User: The target is the CRISPR-associated endoribonuclease Cas2 from Pseudomonadota: MFIVITYDVRAHRTEIYKRLLLKFLTHEQNSVFAGDLTEAQYRKLRASISRIAIPDDRVLQFRAMNRHNIQASILEKNSGNGALTERSLLHHEMNALIL

The starting design is a 94-residue minibinder: DKSEELAKELKELMLSGLAFILGKDKKERKKYKGKYIKVSVKDEGDNIKIELKIYKIGKKKPIAKITEKISKDDIGQFLEVFLKILRKVMKYLQ

The two are predicted to dock like this:
Amino acid sequence: MFIVITYDVRAHRTEIYKRLLLKFLTHEQNSVFAGDLTEAQYRKLRASISRIAIPDDRVLQFRAMNRHNIQASILEKNSGNGALTERSLLHHEMNALIL
Amino acid sequence: DKSEELAKELKELMLSGLAFILGKDKKERKKYKGKYIKVSVKDEGDNIKIELKIYKIGKKKPIAKITEKISKDDIGQFLEVFLKILRKVMKYLQ
Repeated sequence: MFIVITYDVRAHRTEIYKRLLLKFLTHEQNSVFAGDLTEAQYRKLRASISRIAIPDDRVLQFRAMNRHNIQASILEKNSGNGALTERSLLHHEMNALIL
Repeated sequence: DKSEELAKELKELMLSGLAFILGKDKKERKKYKGKYIKVSVKDEGDNIKIELKIYKIGKKKPIAKITEKISKDDIGQFLEVFLKILRKVMKYLQ
């Protein structure tokens, strides 16, 4: 499976995520990483994110499961439960991104 | 219509992904201030065309135009196209 993954975390936490993602993926730029993973490698990556993640960390992933499907989701921990959760990235229509 | 829904979905993925990456840090947002990005995605039969334009606020003409295509036979190409578009966008935004 091909994956693009990036994180949005507090500045002092960026290095721990970079070191983790470099074990699995190639650094593209900024906090963006990409590469091919087996299902077993993805499960290990997901478990490693779960171990280091805290509330307010957000991890965006795009996964090409096959030629017809792309999955896009955000991985995060909600305050008060400690489990890594996954939610869909898609939301209401937007036509422009103001920077 | 399946093709129109797919085009809309890919447009939303592109904008949402760029928003996440480009909008996450106040210091990085300062670098990009005064600009906006528009994305259009169109069905062209065998391909889906993604066109991205970068504008400076207050200017009528875009300062950059990026065009990429994805084969309908392999929608997973979007991920590679997303990375290509991101690299080009970063060059224009610095």

Where do they meet?

Advisor: The binder's first and third helices cover a target sheet that includes Phe2, Val4, Thr6, Leu60 and Phe62. Its first strand pairs with the target's tail at Leu97 and Leu99. All structures and binding effects here are computed, not measured.

User: Consider the binder edits Leu15Met, Leu79Pro and Phe82Trp. Leu15 touches target Met94 through Ala96, Leu79 nestles among target Phe2, Val4, Phe62 and Ile70, and Phe82 meets target Phe62. Do they raise, lower or preserve binding?

Advisor: They lower it sharply in the prediction, leaving no reliable pose. Proline may distort the third helix, though the edits aren't separated. The starting design remains the parent sequence, on which each round builds until something beats it.

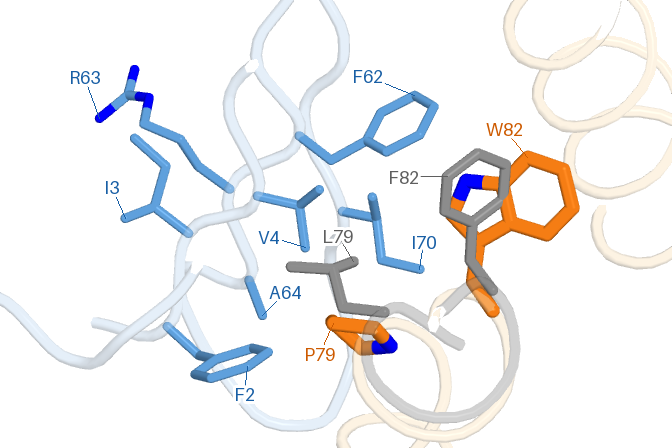
Leu79Pro and Phe82Trp overlaid on the parent pose near target Phe2, Phe62 and Ile70, with old side chains gray, new ones orange and target residues blue. Dashes in these pictures mark polar contacts in a single prediction; the text counts only contacts that most of the models share.

User: Gain, loss or no change from Ala19Arg and Phe20Lys? Ala19 touches target Leu97, while Phe20 lies across target Thr6, Tyr7, Asp8, Arg58 and Leu60.

Advisor: A large predicted loss, with no dependable placement. Burying charges where nonpolar side chains sat is probably costly.

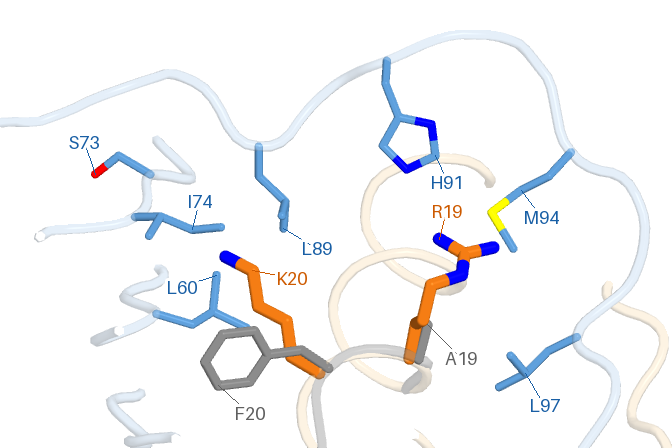
Phe20Lys and Ala19Arg overlaid near target Leu60, Ile74 and Leu97.

User: Good or bad for binding: Glu12Asn, Phe20Trp and Tyr32Met? Glu12 sits near target Glu93, Phe20 on the sheet, and Tyr32 against target Leu99.

Advisor: Very bad, as modelled, and the pose becomes uncertain. Tryptophan may be too bulky for Phe20's site, but any of the three could contribute.

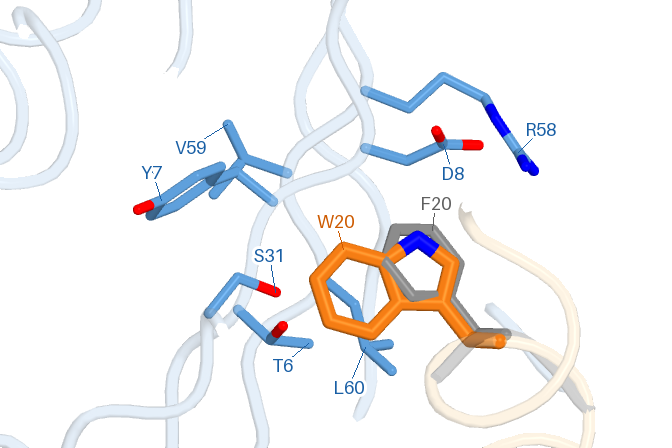
Phe20Trp overlaid near target Thr6, Arg58 and Leu60.

User: What verdict would you give Lys11Ile and Leu86Arg? Lys11 hydrogen-bonds to target Asn95, and Leu86 rests on target Val32.

Advisor: Unfavourable; predicted binding falls steeply, without a trustworthy complex. Isoleucine cannot make that side-chain bond, and arginine may suit the nonpolar valine poorly.

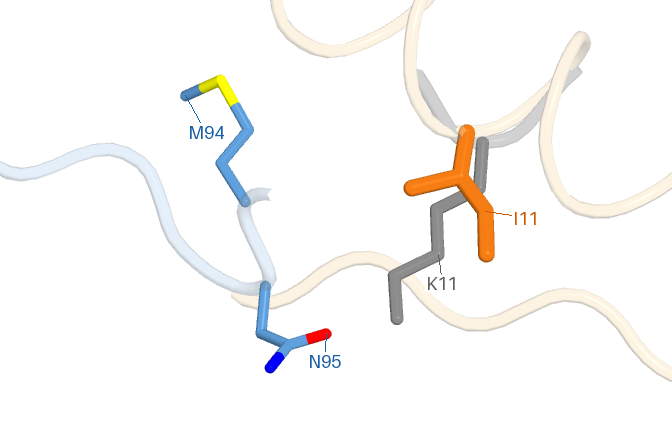
Lys11Ile overlaid near target Met94 and Asn95.

User: Consider Lys8Arg, Lys33Gln and Phe82Met. Lys8 has no lasting contact, Lys33 grazes target Leu99, and Phe82 meets target Phe62. Does binding rise, fall or hold?

Advisor: It is predicted to fall a long way, and the binder's position is unresolved. Losing the contact between aromatic rings is one plausible cause.

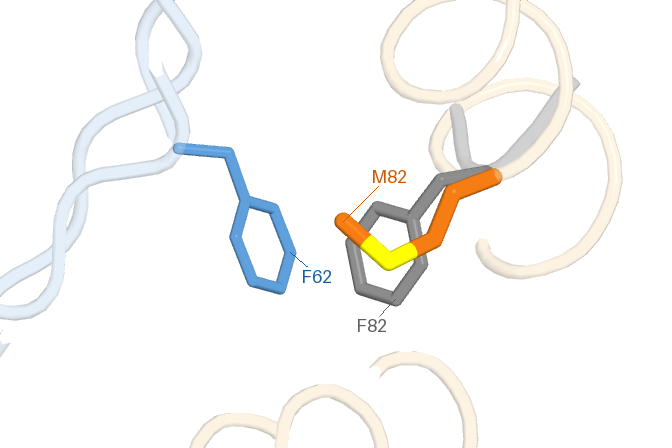
Phe82Met overlaid near target Phe62.

User: Gain, loss or no change from Leu22Met, Lys24Tyr and Arg87Lys? Leu22 touches target Leu99. Loop residue Lys24 lies against target Asp8 and hydrogen-bonds to target Ser31 and the Tyr7 backbone. Arg87 forms a salt bridge with target Glu28.

Advisor: A heavy computed loss, with no clear docking. Tyrosine probably cannot reproduce lysine's polar contacts, although its share of the damage is unknown.

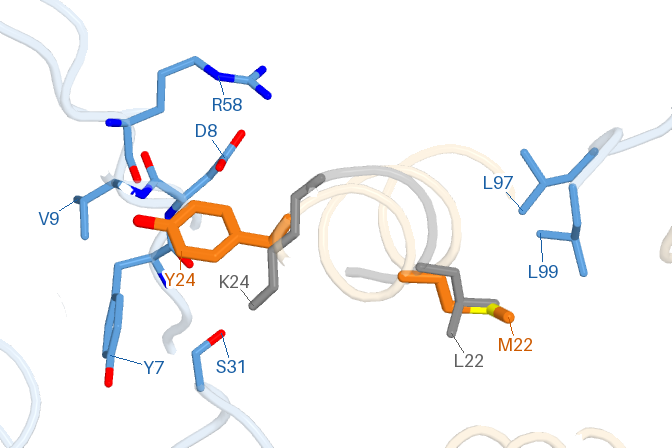
Lys24Tyr and Leu22Met overlaid near target Tyr7, Asp8, Ser31 and Leu99.

User: Good or bad: Glu9Leu and Tyr32Arg? Glu9 leans on target Leu90, and Tyr32 on target Leu99.

Advisor: Neither; predicted binding is about the same. Leu9 finds no stable contact and Arg32 only brushes target Leu99, suggesting that neither original contact is essential. The parent sequence stays.

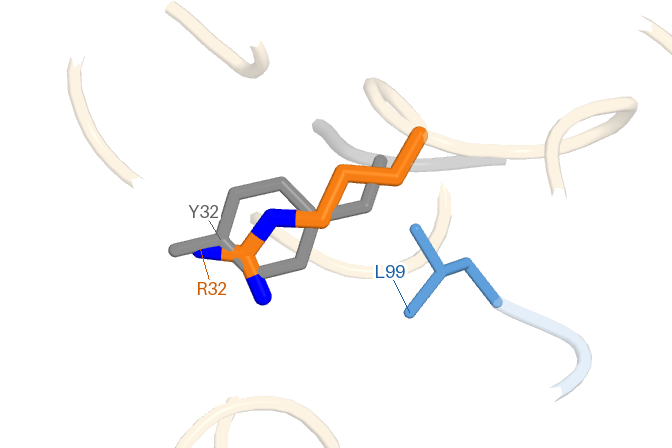
Tyr32Arg beside target Leu99.

User: Your verdict on Lys33Ile and Lys38Tyr? Lys33 skims target Leu99, and Lys38, on the first strand, skims target Asn95 and Ala96.

Advisor: Unfavourable; modelled binding drops greatly. Ile33 still skims target Leu99, Tyr38 rests against target Asn95, and binder Val39 gains a backbone hydrogen bond to that asparagine. Binder Leu13 loses target Leu90. These mixed changes don't explain so large a drop.

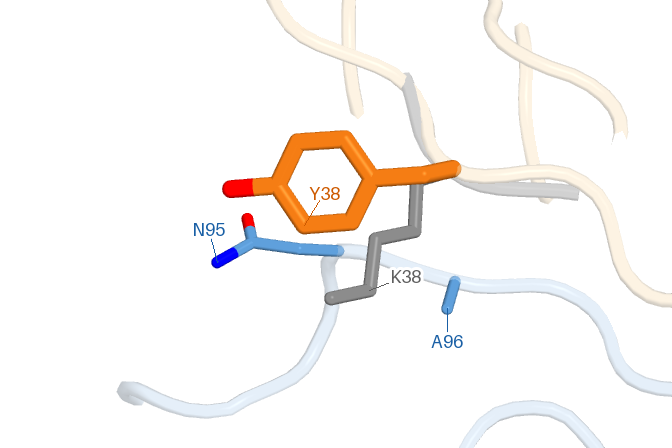
Lys38Tyr near target Asn95 and Ala96, with the old binder laid onto the new pose.

User: Consider Leu15Ser, Leu22Met and Gly34Trp. Both leucines touch the target's tail, while Gly34 has no regular partner. Is binding raised, lowered or preserved?

Advisor: Lowered severely in the prediction, with no settled pose. Serine may leave the tail poorly supported, or tryptophan may strain a loop that relies on glycine's flexibility.

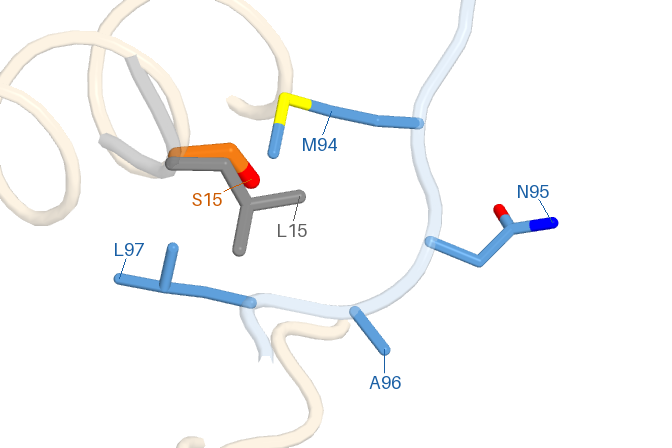
Leu15Ser overlaid near target Met94, Asn95 and Ala96.

User: Gain, loss or no change from Ile37Val and Leu83Met? Ile37 pairs its backbone with target Leu97 and touches both that residue and target Leu99. Leu83 contacts target Phe2, Val4 and Glu28.

Advisor: A large predicted loss, and no reliable complex. Both edits are conservative, so exact shape may matter at one or both sites.

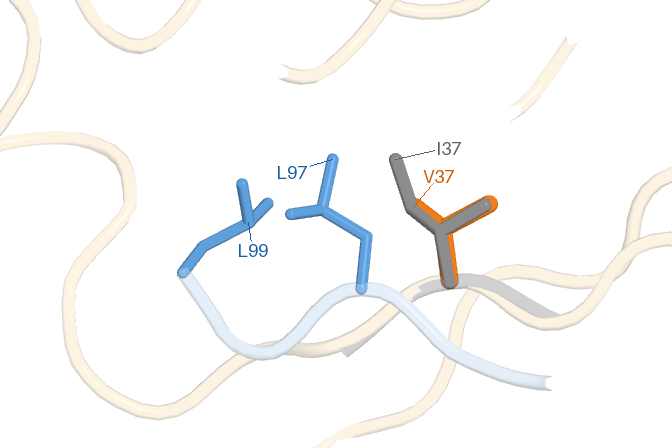
Ile37Val overlaid near target Leu97 and Leu99.

User: Good or bad: Lys11Leu and Lys35Glu? Lys11 bonds to target Asn95, and Lys35 pairs backbone to backbone with target Leu99.

Advisor: Bad by a wide computed margin, with the placement in doubt. Glutamate could keep a backbone bond, but its charge may repel the target's terminal carboxylate. Losing Lys11's bond could also matter.

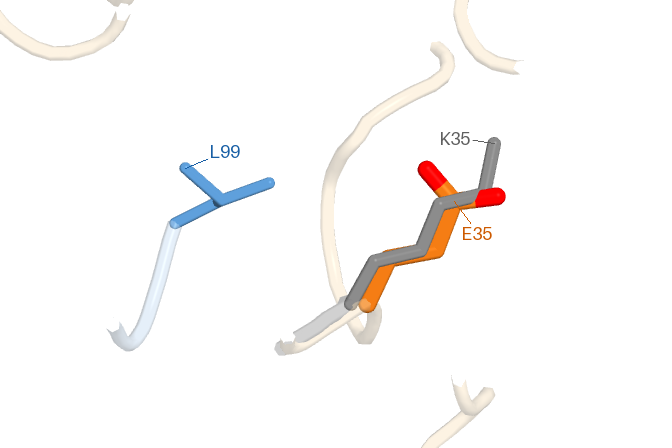
Lys35Glu overlaid near target Leu99.

User: What verdict for Glu12Arg, Leu79Asp and Met90Leu? Glu12 neighbours target Glu93, Leu79 sits in the sheet's hydrophobic patch, and binder Met90 touches target Gln29.

Advisor: Unfavourable; predicted binding plunges, and no convincing pose emerges. Burying aspartate in that patch probably outweighs any relief of repulsion at position 12.

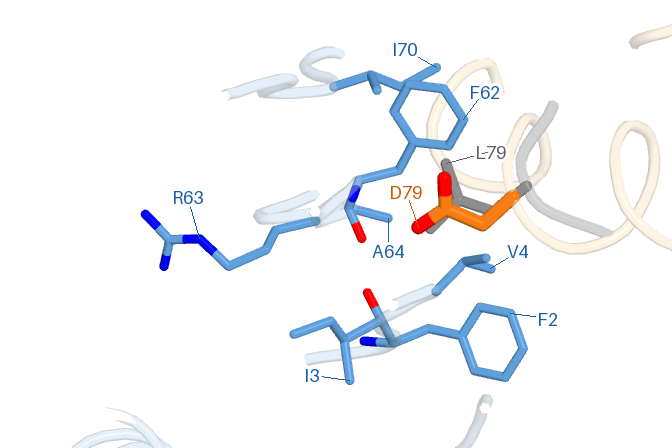
Leu79Asp overlaid near target Phe2, Val4, Phe62 and Ile70.

User: Consider Lys11Glu, Asp74Glu and Phe82Leu. The old residues contact target Asn95, Arg67 and Phe62, respectively. Does binding rise, fall or hold?

Advisor: It falls steeply in the model, leaving the arrangement uncertain. Every replacement of Phe82 accompanies a loss, which hints that its ring matters, though it never changes alone.

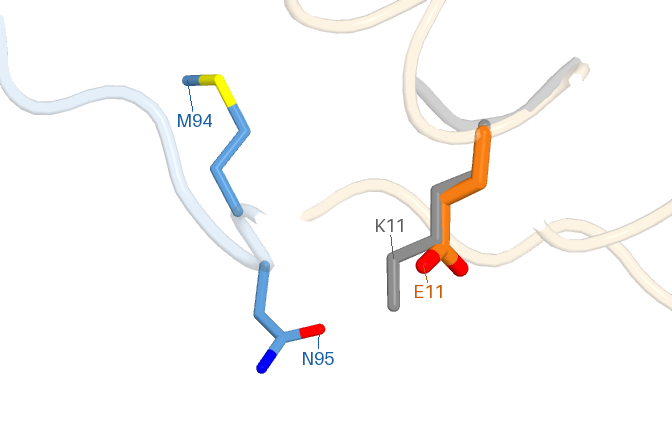
Lys11Glu overlaid near target Met94 and Asn95.

User: Gain, loss or no change from Ile37Trp, Phe78Tyr and Arg87Tyr? Ile37 holds the target's tail leucines, Phe78 touches target Ile70, and Arg87 pairs with target Glu28.

Advisor: A major predicted loss, with no dependable contacts to read. Crowding the tail, burying a hydroxyl and removing the salt bridge are all possible causes.

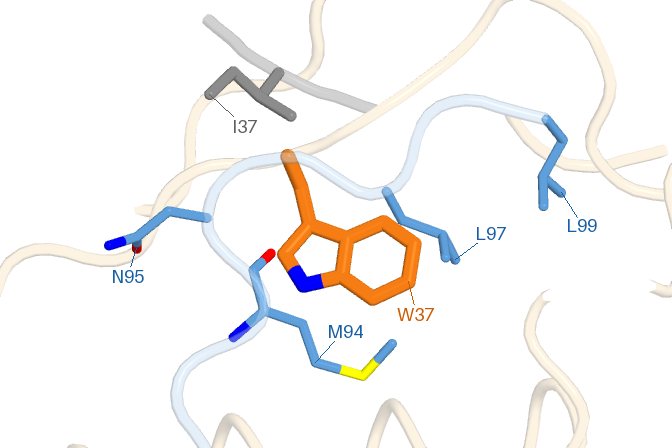
Ile37Trp near target Met94, Leu97 and Leu99.

User: Good or bad: Glu12Ile, Leu18Gly and Phe20Tyr? Glu12 is near target Glu93, Leu18 grazes target Leu97, and Phe20 lies on the sheet.

Advisor: Very bad for predicted binding, and the pose is unclear. Glycine may destabilise the first helix, and Phe20's site may not accommodate an added hydroxyl.

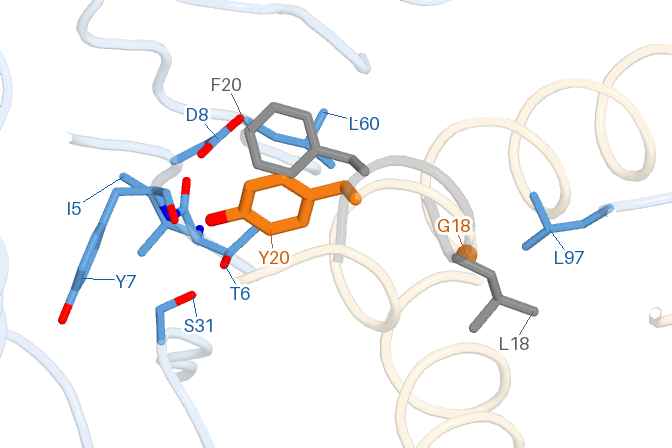
Phe20Tyr and Leu18Gly overlaid near target Thr6, Leu60 and Leu97.

User: Your verdict on Ala19Met, Lys33Phe and Asp73Glu? Ala19 touches target Leu97. Lys33 brushes target Leu99, and Asp73 brushes target Arg67 and His68.

Advisor: Neutral; computed binding is roughly flat. Met19 reaches target Met94 instead, Phe33 has no lasting contact, and Glu73 stays peripheral. Binder Ile75 loses its contact with target His68. Contacts seem mostly to be traded, and the edits aren't kept.

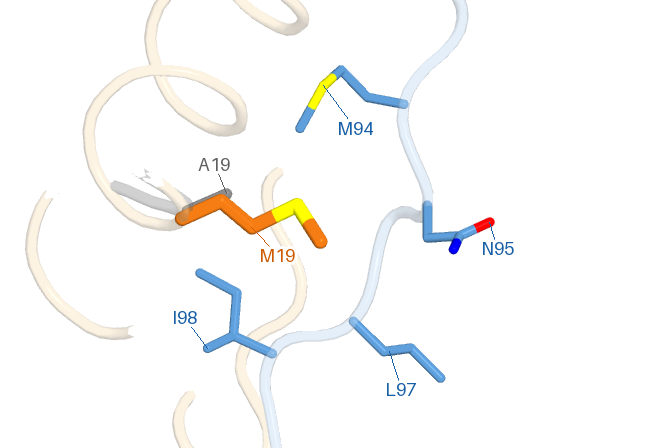
Ala19Met near target Met94 and Leu97.

User: Consider Lys11Arg, Ser16Ala and Tyr32Glu. The old residues contact target Asn95, Leu89 and Leu99, respectively. Is binding raised, lowered or preserved?

Advisor: Roughly preserved, by prediction. Arg11 hydrogen-bonds to the backbone of target Met94 and Asn95, Ala16 still touches target Leu89, and Glu32 hardly reaches target Leu99. Arginine apparently takes over lysine's role as a donor. The starting design is still the parent sequence.

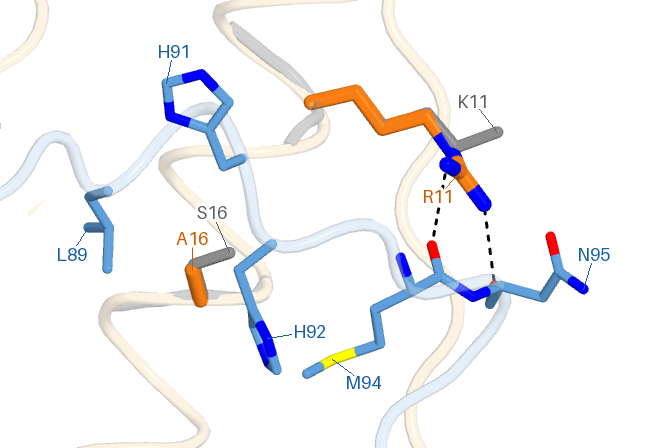
Ser16Ala and Lys11Arg near target Leu89, Met94 and Asn95.

User: Gain, loss or no change from Glu12Asn, Ser16Gln and Tyr32Arg? Glu12 faces the like charge of target Glu93, Ser16 touches target Leu89, and Tyr32 meets target Leu99.

Advisor: A predicted gain, and this becomes the parent sequence. Asn12 hydrogen-bonds to the backbone of target His92 and Met94 and lies against target His92 and Glu93. Gln16 touches target Leu89 and bonds to its backbone, while Arg32 grazes target Leu99. Binder Leu13, Phe20 and Phe78 add contacts with target Ala72, Val59 and Phe62, respectively.

Removing repulsion and securing the tail's backbone probably explain the gain, though no edit is isolated. Glu12Asn also appears in the third round, so that loss more likely comes from its companions.

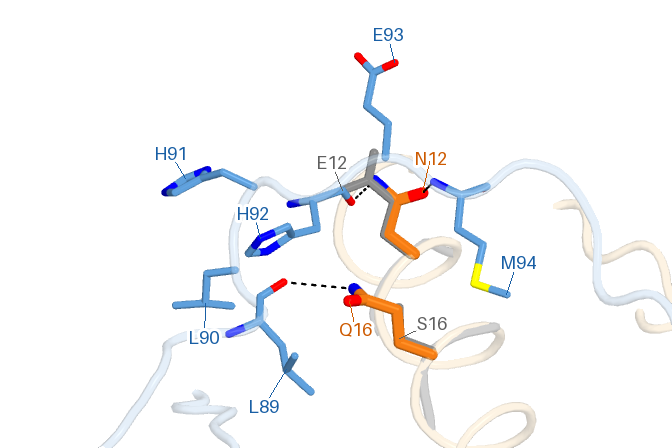
Ser16Gln and Glu12Asn near target Leu89, His92, Glu93 and Met94.

User: Good or bad: Glu9Met and Gly23Leu? In the new parent sequence, Glu9 touches target Leu90 and bonds to the backbone of target His91. Gly23 has no consistent contact.

Advisor: Good; predicted binding improves, and both edits are kept. Met9 gives up the hydrogen bond but stays against target Leu90, while Leu23 reaches target Leu97 and Leu99. Leucine plausibly fills a hydrophobic gap and steadies the helix, although methionine may contribute too.

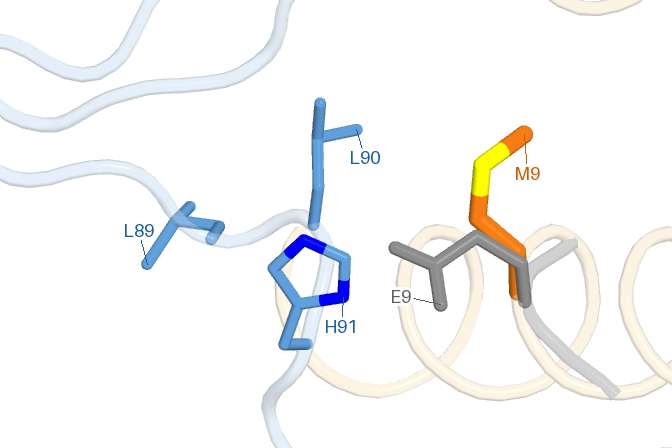
Glu9Met near target Leu89, Leu90 and His91.

User: Which design is best overall?

Advisor: The predictions favour the one carrying Glu9Met, Glu12Asn, Ser16Gln, Gly23Leu and Tyr32Arg, whose interface is modelled with confidence: DKSEELAKMLKNLMLQGLAFILLKDKKERKKRKGKYIKVSVKDEGDNIKIELKIYKIGKKKPIAKITEKISKDDIGQFLEVFLKILRKVMKYLQ

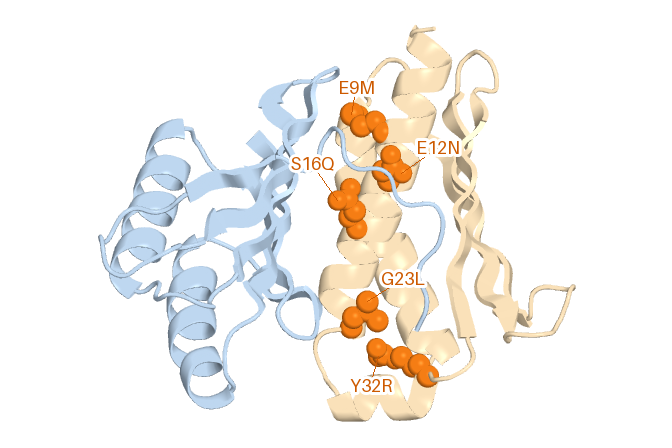
The final complex, with the target pale blue, the binder pale orange and side chains that differ from the start as orange spheres.

User: What does this target want from a binder?

Advisor: On the sheet, the predictions favour closely fitted hydrophobic side chains: binder Phe20 by target Thr6 and Leu60, and binder Phe78, Leu79, Phe82 and Leu83 over target Phe2, Val4, Phe62 and Ile70. Binder Lys24 supplies hydrogen bonds at the edge.

Along the target's tail, they favour neutral amides at binder positions 12 and 16 to bond with the backbone, strand pairing through Lys35 and Ile37, and nonpolar support from Leu15, Leu22, Leu23 and Ile37. Binder positions 9 and 32 are more permissive.

They argue against charge or proline in the hydrophobic patches, resizing Phe20, Ile37 or Phe82, and an acid beside target Glu93. Because the edits come in groups, each of these preferences is an inference.